# Editing a nanobody against ribosome-binding factor A

The target is ribosome-binding factor A from Pseudomonadota.

Target sequence: MQEPFNKINLRSKRGFKIADHIRKTVSEIVRAKVRDPRVNTVTITDVEMTYDISIAKIFYSVYPWSENSLKEAHAGLHSSKKFIRMQLGKELTCYKIPQLTFKLDTSLDHGDRINELLNRISE

Starting nanobody sequence: DVQLVESGGGLVNPGGSLRLSCAASGRTLSRYVMGWFRQAPGKEREFVVAIVFGIILDDAVSLEGRFTISRDNAKNTVYLQINSLRPEDTAVYYCASVLFLLLQNYSEAGSFDYWGQGTLVTVSS

Co-folded model of the target and the binder:
Amino acid sequence: MQEPFNKINLRSKRGFKIADHIRKTVSEIVRAKVRDPRVNTVTITDVEMTYDISIAKIFYSVYPWSENSLKEAHAGLHSSKKFIRMQLGKELTCYKIPQLTFKLDTSLDHGDRINELLNRISE
Amino acid sequence: DVQLVESGGGLVNPGGSLRLSCAASGRTLSRYVMGWFRQAPGKEREFVVAIVFGIILDDAVSLEGRFTISRDNAKNTVYLQINSLRPEDTAVYYCASVLFLLLQNYSEAGSFDYWGQGTLVTVSS
């Protein structure tokens, strides 16, 4: 077992609940409120908070898995970061709004992308 | 095949800065993910930072933004700028590459197909 599990999971139960709320909220903001079409390739997959809940690391995947999709996603998310944070702030009424960073999620098996797509359809 | 050669390592004082280079030959790196890893004595090789298409994919949280990767496609070379050096940054630094289409997890050394021989960075105490 490594230090990150013990520090994140045991000391940050509130951080885990906040991270899950942010994940759902940012997913909806990206899907429904961001007008930049370059985020159309983006799916928000996970959020991790720092210990002090000052930074939200927002993980995303791109579809299709290609150079063009990644470039569009990166440009669109970067261009929309302040807007996304502003919209998130409207939902986080009880504490300060974390700074946002976007990280590409490569933990998914690209050969199993069919399962990922089926989950999106069911939502 | 891709051949990678790191350079720029050396002895530096705490708080100093260093720029490492990774020159590639054999193929152009435009479609490759490029990563930097390091291995301190007695430790496992650990992820530092990765880049593809001019986009920084991630850096290790423990490095606190002190490491900056960049890429010059015309020179087929990747750079690692290391700032605010600390004694715990002492390690052999490795450059690694893999085709973007084949990448699975850029933070895992096993995801990379090509490796340089490494360059030693020593930060005096």

All structures and binding effects described here are computed predictions, and none has been measured.

## Leu101 to Ile and Asn105 to Lys

What happens when the starting binder takes Leu101 to Ile and Asn105 to Lys in its CDR3 loop?

Predicted binding is reduced, so the starting design remains the incumbent, the best design so far. Leu101 only grazes target Trp65, whereas Ile101 lies against Glu116 in a target helix. Lys105, like the asparagine before it, just brushes target Thr106. These contacts do not explain the decline.

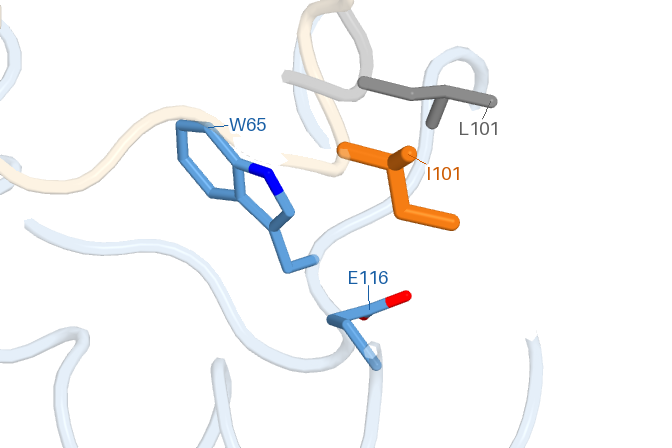
Leu101 to Ile beside target Trp65 and Glu116, with the old side chain gray, the new one orange and target residues blue. Dashes in these pictures mark polar contacts in a single prediction; the discussion ignores those that don't recur across predictions.

## Leu57 to Gly, Phe100 to Leu and Tyr106 to Ser

How does the binder respond to Leu57 to Gly in CDR2, with Phe100 to Leu and Tyr106 to Ser in CDR3?

The mutant scores far below the incumbent and cannot be placed reliably on the target. In the incumbent, Leu57 rests on target Leu104 and Tyr106 on target Thr106. Phe100 nestles against target Trp65, Ser66 and Leu70, with a backbone hydrogen bond to Trp65. Shrinking all three side chains probably removes too much contact surface.

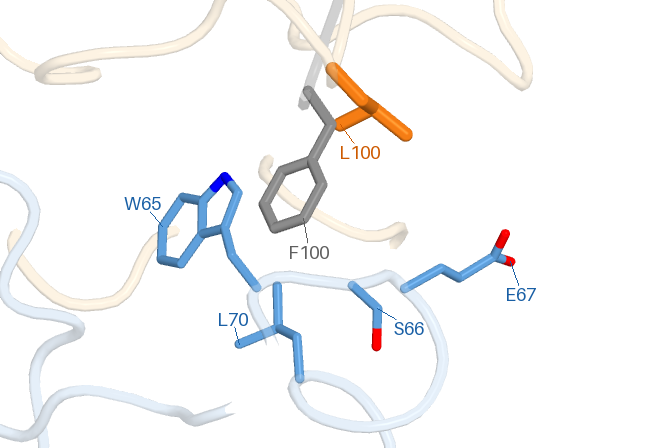
Phe100 to Leu near target Trp65, Ser66, Glu67 and Leu70.

## Val52 to Thr and Ile55 to Thr

What follows from adding hydroxyl groups to CDR2 through Val52 to Thr and Ile55 to Thr?

The pair is predicted to be very damaging, and no dependable complex emerges. Ile55 ordinarily lies along a target helix at Leu70, Lys71 and His74, while Val52 skims Leu70. Threonine keeps their branched shape but is more polar, which may make it costly to bury against that leucine.

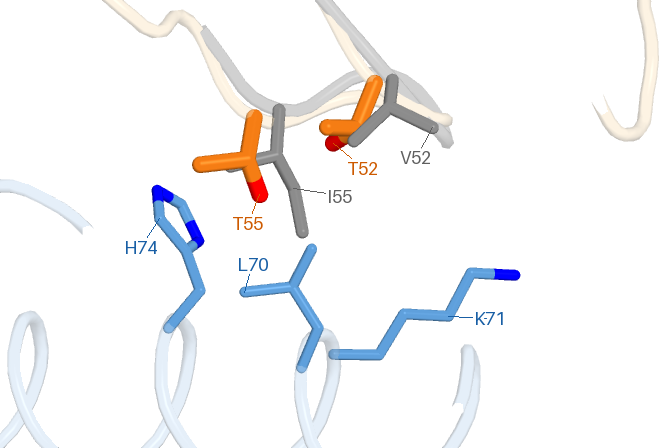
Ile55 to Thr and Val52 to Thr by target Leu70, Lys71 and His74.

## Leu101 to Ile, Gln104 to His and Tyr106 to Glu

How does Leu101 to Ile fare alongside Gln104 to His and Tyr106 to Glu, all in CDR3?

Predicted binding is improved, and all three edits pass into a new incumbent. Ile101 exchanges a glancing contact with target Trp65 for packing against target Asp112 and Glu116. Where Gln104 has a backbone hydrogen bond to target Thr106, His104 bonds to the backbone of target Ser107 and leans on target Arg113.

Glu106 keeps the tyrosine's contact with target Thr106 and adds a hydrogen bond, which its carboxylate is well suited to accept. The binder's unedited Asn105 also gains a backbone-to-backbone hydrogen bond with that threonine. Better polar pairing along this target loop plausibly explains the gain, though no single edit can be credited.

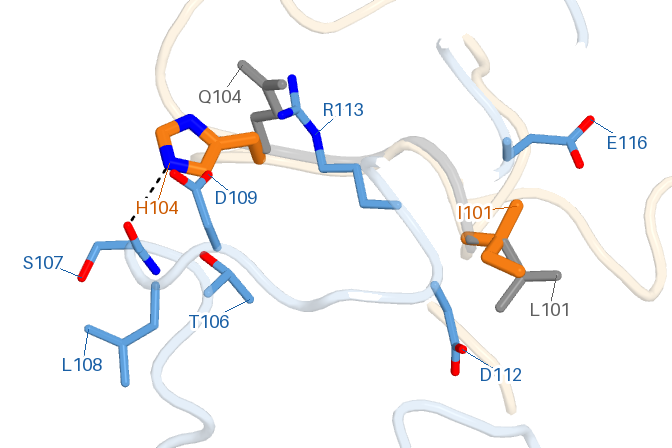
Gln104 to His and Leu101 to Ile with target Thr106, Ser107, Asp112, Arg113 and Glu116.

## Tyr32 to His and Leu99 to Pro

What is the effect of Tyr32 to His in CDR1 with Leu99 to Pro in CDR3?

The pair is expected to help, and both edits are carried forward. Neither residue at binder position 32 touches the target steadily, and Pro99, like Leu99, only skims target Arg120. Elsewhere, binder Arg31 gains a salt bridge with target Glu67. The benefit may be indirect, perhaps through loop shape, since proline restricts the backbone.

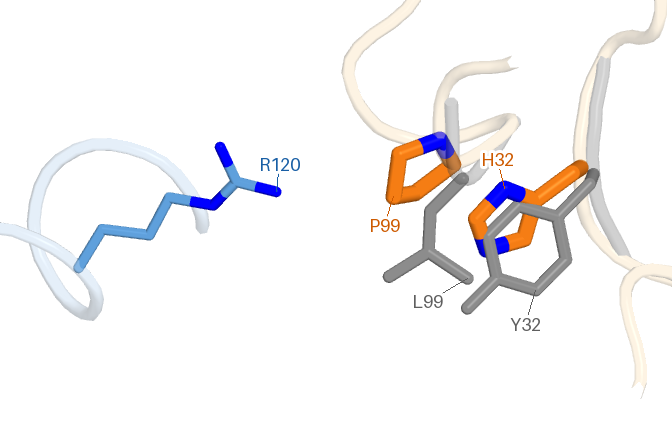
Leu99 to Pro and Tyr32 to His, shown with target Arg120.

## Phe53 to Asn and Asp58 to Arg

Where do the CDR2 edits Phe53 to Asn and Asp58 to Arg leave the binder?

It scores far below the incumbent, with no trustworthy binding geometry. Phe53 spreads over target Glu67, Leu70 and Lys71, a surface that the small, polar asparagine probably covers poorly. Asp58 is only in light contact with target Lys103, but an arginine there could bring positive charges together.

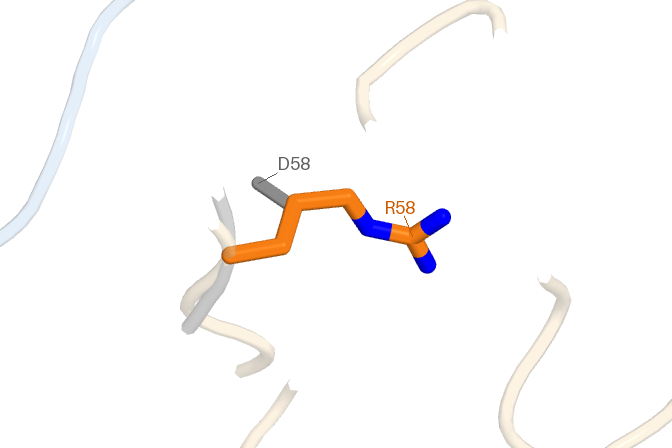
Asp58 to Arg, with no target residue near enough to draw.

## Pro99 to Gln and Leu102 to His

How does CDR3 take Pro99 to Gln together with Leu102 to His?

These edits are predicted to impair binding severely, leaving the mutant's placement uncertain. Pro99 has little contact with target Arg120, but Leu102 sits among target Glu116, Leu117 and Arg120 and makes a backbone hydrogen bond to target Arg113. A polar ring may fit this helical patch less well than leucine, and losing proline may also loosen the loop.

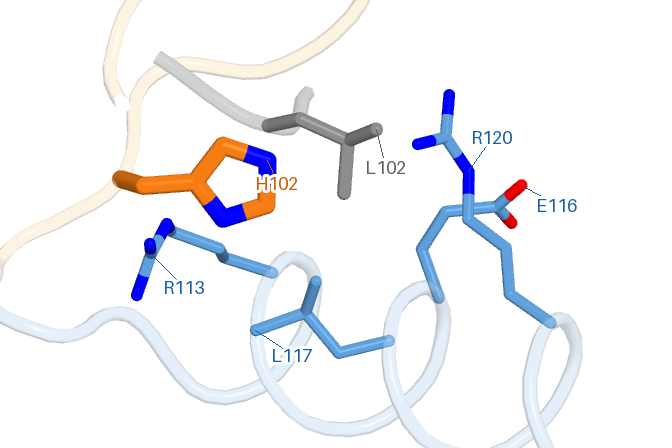
Leu102 to His among target Arg113, Glu116, Leu117 and Arg120.

## Asp59 to Phe and Leu103 to Ile

What comes of Asp59 to Phe in CDR2 and Leu103 to Ile in CDR3?

The combination is predicted to be advantageous, and this mutant becomes the incumbent. Asp59 brushes target Lys57, while Phe59 finds no lasting partner. Ile103 rests against target Thr106 just as the leucine does, and the salt bridge from binder Arg31 to target Glu67 disappears. The contacts offer no clear reason for the gain, though they suggest that this bridge is dispensable.

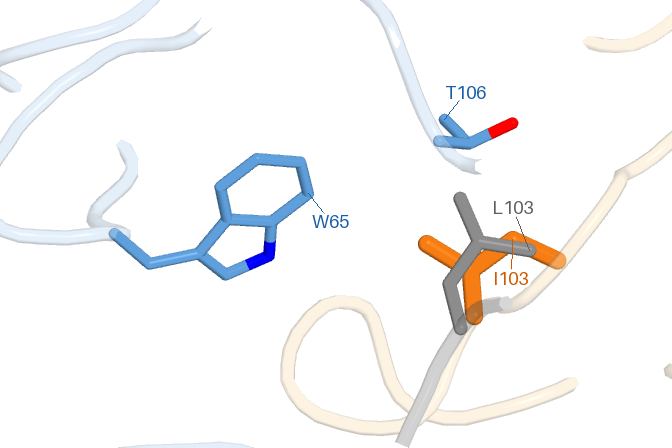
Leu103 to Ile next to target Trp65 and Thr106.

## Phe53 to Glu and Glu106 to Tyr

What if the binder takes Phe53 to Glu, while Glu106 to Tyr restores a starting residue?

Predicted binding is sharply reduced, and the complex cannot be modelled with confidence. Phe53 lies against target Glu67 and Lys71, so glutamate would replace an aromatic contact with a charge that Glu67 may repel. In the incumbent, Glu106 forms a salt bridge with target Lys103 as well as its hydrogen bond to target Thr106. Neutral tyrosine cannot keep that bridge.

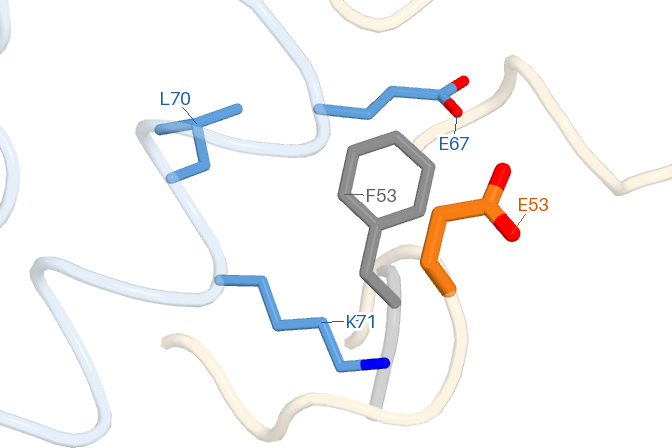
Phe53 to Glu beside target Glu67, Leu70 and Lys71.

## Phe100 to Trp and His104 to Asn

How do Phe100 to Trp and His104 to Asn affect the binder?

They are expected to hurt greatly, and no reliable arrangement is found. Phe100 fits among target Trp65, Ser66, Leu70 and Leu104, where tryptophan may be too bulky. His104 hydrogen-bonds to target Asp109 and the backbone of target Ser107 while touching target Arg113. The shorter asparagine may not span those partners.

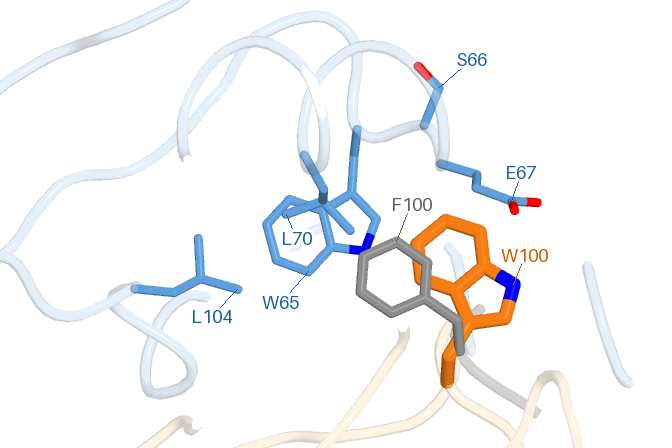
Phe100 to Trp amid target Trp65, Ser66, Leu70 and Leu104.

## Val52 to Leu, Asp58 to Leu and Leu102 to Phe

What does the binder's added hydrophobic bulk do in Val52 to Leu, Asp58 to Leu and Leu102 to Phe?

The set is predicted to be highly damaging, with no convincing bound model. Val52 grazes target Leu70, Asp58 lies against target Lys103, and Leu102 meets target Glu116, Leu117 and Arg120. Larger residues at 52 and 102 could crowd these helices, while leucine at 58 removes a charge complementary to the lysine.

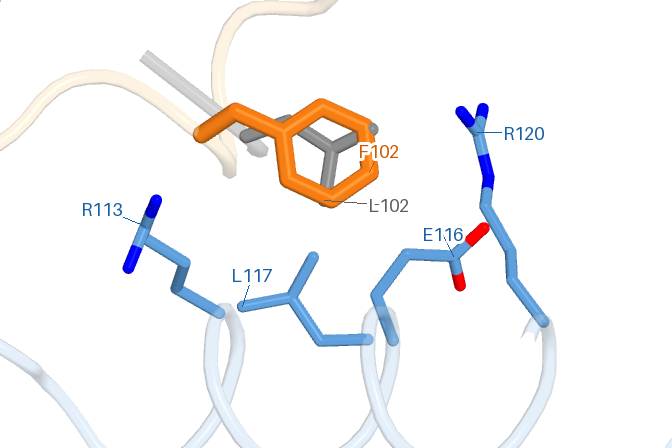
Leu102 to Phe by target Arg113, Glu116, Leu117 and Arg120.

## Gly54 to Asp, Ile103 to Arg and Glu106 to Tyr

How does a binder carrying Gly54 to Asp, Ile103 to Arg and Glu106 to Tyr compare?

It scores far below the incumbent, and its position on the target is unresolved. Gly54 has no steady target contact, though its flexibility may serve CDR2. Replacing Ile103, which rests on target Thr106, could put a positive charge near target Arg113. Tyrosine again forfeits the salt bridge to target Lys103.

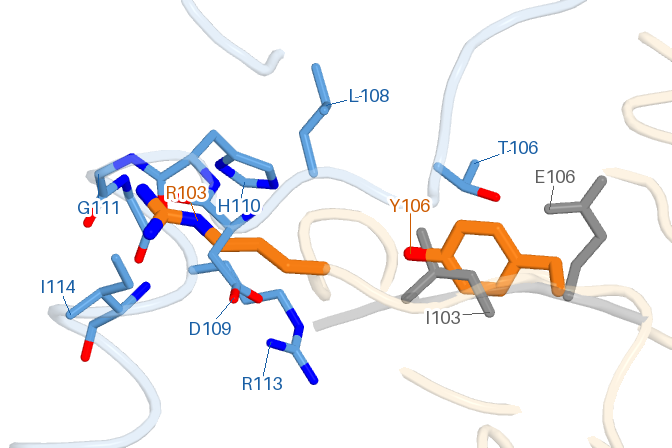
Ile103 to Arg and Glu106 to Tyr near target Thr106, Asp109, Asp112 and Arg113.

## Phe100 to Trp, Ile101 to Val and His104 to Leu

What results when CDR3 combines Phe100 to Trp, Ile101 to Val and His104 to Leu?

Predicted binding is greatly reduced, and the binder shifts on the target. Of the phenylalanine's partners, Trp100 retains only target Trp65. Val101 meets target Ile121 in place of Asp112 and Glu116. Binder Leu104, whose side chain cannot form the histidine's hydrogen bonds, merely brushes target Thr106 and Ser107.

Unedited neighbours are affected too: binder Leu102 loses its bond to target Arg113 and its contact with target Glu116, and binder Ile103 leaves target Thr106. This suggests that the loop's contacts depend on one another.

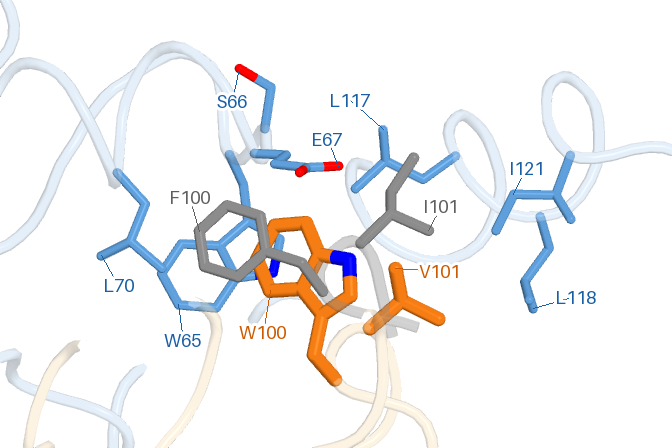
Phe100 to Trp and Ile101 to Val with target Trp65, Leu70, Leu117 and Ile121.

## Leu57 to Trp, Phe100 to Thr and Ile101 to Ser

What happens to the binder with Leu57 to Trp, Phe100 to Thr and Ile101 to Ser?

The edits are predicted to impair binding heavily, and they yield no credible complex. Small polar residues probably cannot replace Phe100 around target Trp65 and Leu70, or Ile101 against target Asp112 and Glu116. Tryptophan may also be too large where Leu57 meets the target strand at Leu104.

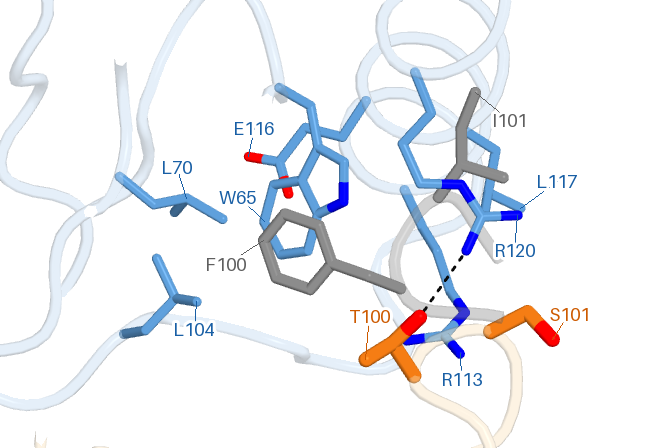
Phe100 to Thr and Ile101 to Ser near target Trp65, Leu70, Leu104 and Glu116.

## Ile55 to Met and Glu106 to Trp

How do Ile55 to Met in CDR2 and Glu106 to Trp in CDR3 fare?

The pair is expected to hurt badly, and the bound geometry is uncertain. Methionine is hydrophobic but more flexible than Ile55, and may sit less snugly on target Leu70, Lys71 and His74. Alternatively, the cost may come from tryptophan, which adds bulk by target Thr106 and removes the charge paired with target Lys103.

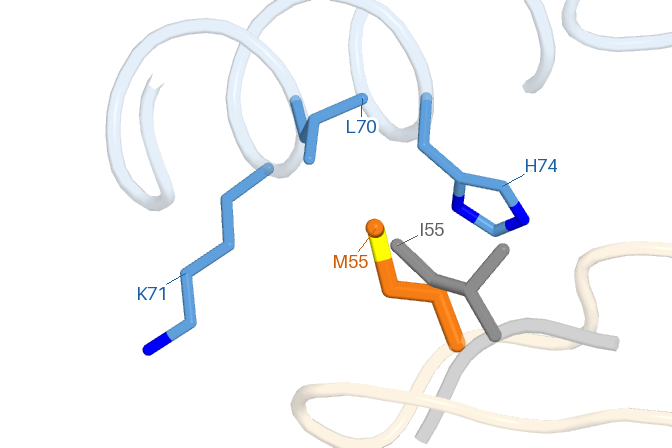
Ile55 to Met alongside target Leu70, Lys71 and His74.

## His104 to Arg and Glu106 to Tyr

What do His104 to Arg and Glu106 to Tyr do together in CDR3?

The mutant scores below the incumbent, despite making new contacts. Arg104 forms a salt bridge with target Asp109 and a backbone hydrogen bond to target Thr106, but lacks the histidine's bond to target Ser107 and lies close to the positive target Arg113. Tyr106 bonds to the backbone of target Leu104 and gives up the bridge to target Lys103, which binder Asp58 takes over.

Binder Phe53 gains contact with target Leu70, and the backbone bond to target Arg113 passes from binder Leu102 to Ile103. Binder Asn105 loses its backbone pairing with target Thr106 and its contact with target Ser107. Charge repulsion and poorer loop pairing plausibly outweigh the additions.

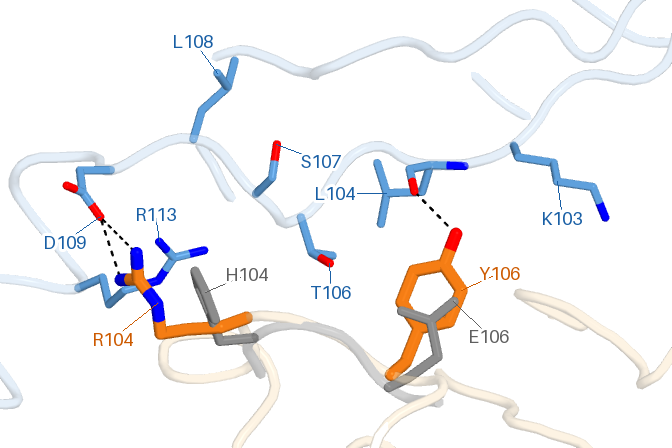
His104 to Arg and Glu106 to Tyr with target Lys103, Leu104, Thr106, Asp109 and Arg113.

## Phe100 to Leu, Ile101 to Asp and Asp113 to Ile

How does the binder respond to the CDR3 edits Phe100 to Leu, Ile101 to Asp and Asp113 to Ile?

Predicted binding is steeply reduced, with no dependable placement. Leucine lacks the ring that Phe100 sets against target Trp65, and Asp101 would put a negative charge where isoleucine meets target Asp112 and Glu116. Replacing binder Asp113 also removes its salt bridge with target Arg120. Any of these could contribute.

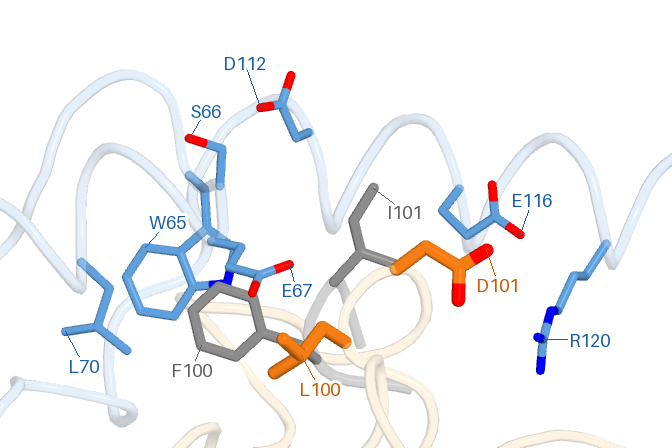
Phe100 to Leu and Ile101 to Asp by target Trp65, Leu70, Asp112 and Glu116.

## Phe53 to Arg, Leu102 to Phe and Glu106 to Leu

What is the outcome of Phe53 to Arg, Leu102 to Phe and Glu106 to Leu in the binder?

The combination is predicted to be very damaging and gives no reliable complex, so the incumbent stands. Target Lys71, a partner of Phe53, may repel arginine. Phenylalanine may overfill the space Leu102 occupies by target Leu117, and leucine cannot reproduce the polar bonds from Glu106 to target Lys103 and Thr106.

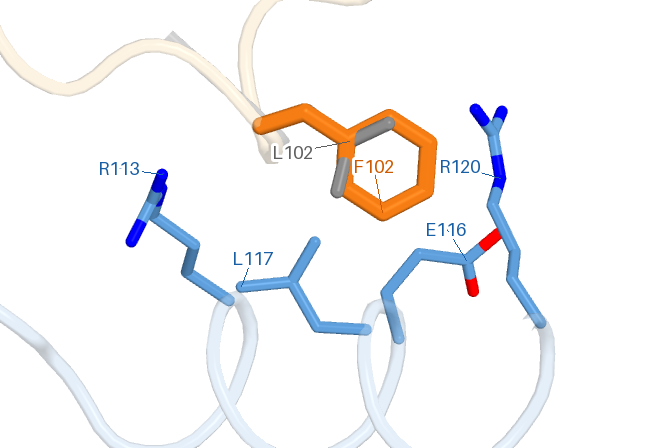
Leu102 to Phe against target Arg113, Glu116, Leu117 and Arg120.

## The resulting design and what the target favors

The best design overall carries Tyr32 to His, Asp59 to Phe, Leu99 to Pro, Leu101 to Ile, Leu103 to Ile, Gln104 to His and Tyr106 to Glu. It scores far above the starting nanobody, and its interface is predicted with confidence.

Final sequence: DVQLVESGGGLVNPGGSLRLSCAASGRTLSRHVMGWFRQAPGKEREFVVAIVFGIILDFAVSLEGRFTISRDNAKNTVYLQINSLRPEDTAVYYCASVPFILIHNESEAGSFDYWGQGTLVTVSS

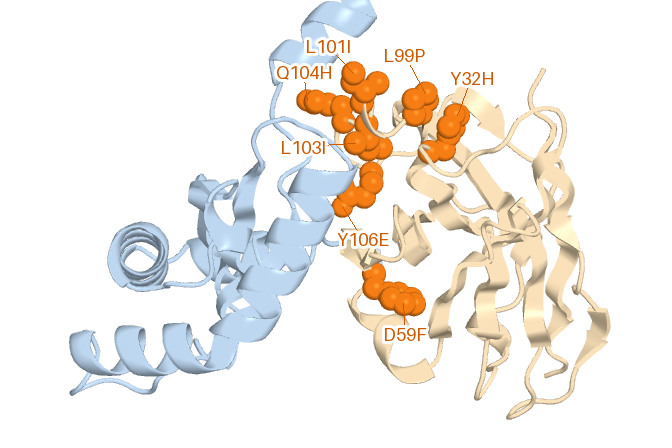
The final complex, with the target pale blue, the binder pale orange and side chains that differ from the start as orange spheres.

Because every mutant combines edits, preferences at single positions are inferences. The predictions favor hydrophobic side chains of particular sizes: binder Phe53 and Ile55 on the target helix around Lys71, Leu57 on target Leu104, and Phe100 between target Trp65 and Leu70. Binder Ile101 and Leu102 cover the target helix around Glu116, and Ile103 rests on target Thr106.

Around these, they favor matched polar groups. Binder His104 and the Asn105 backbone hydrogen-bond to the target loop from Thr106 to Asp109, while acidic residues at binder positions 106 and 113 pair with target Lys103 and Arg120, respectively.

The predictions disfavor combinations that resize binder Phe100, put a ring at 102, make 53 or 55 polar, or remove the acid at 58 or 106. They also argue against placing like charges together, as with aspartate at binder position 101 or arginine at 104.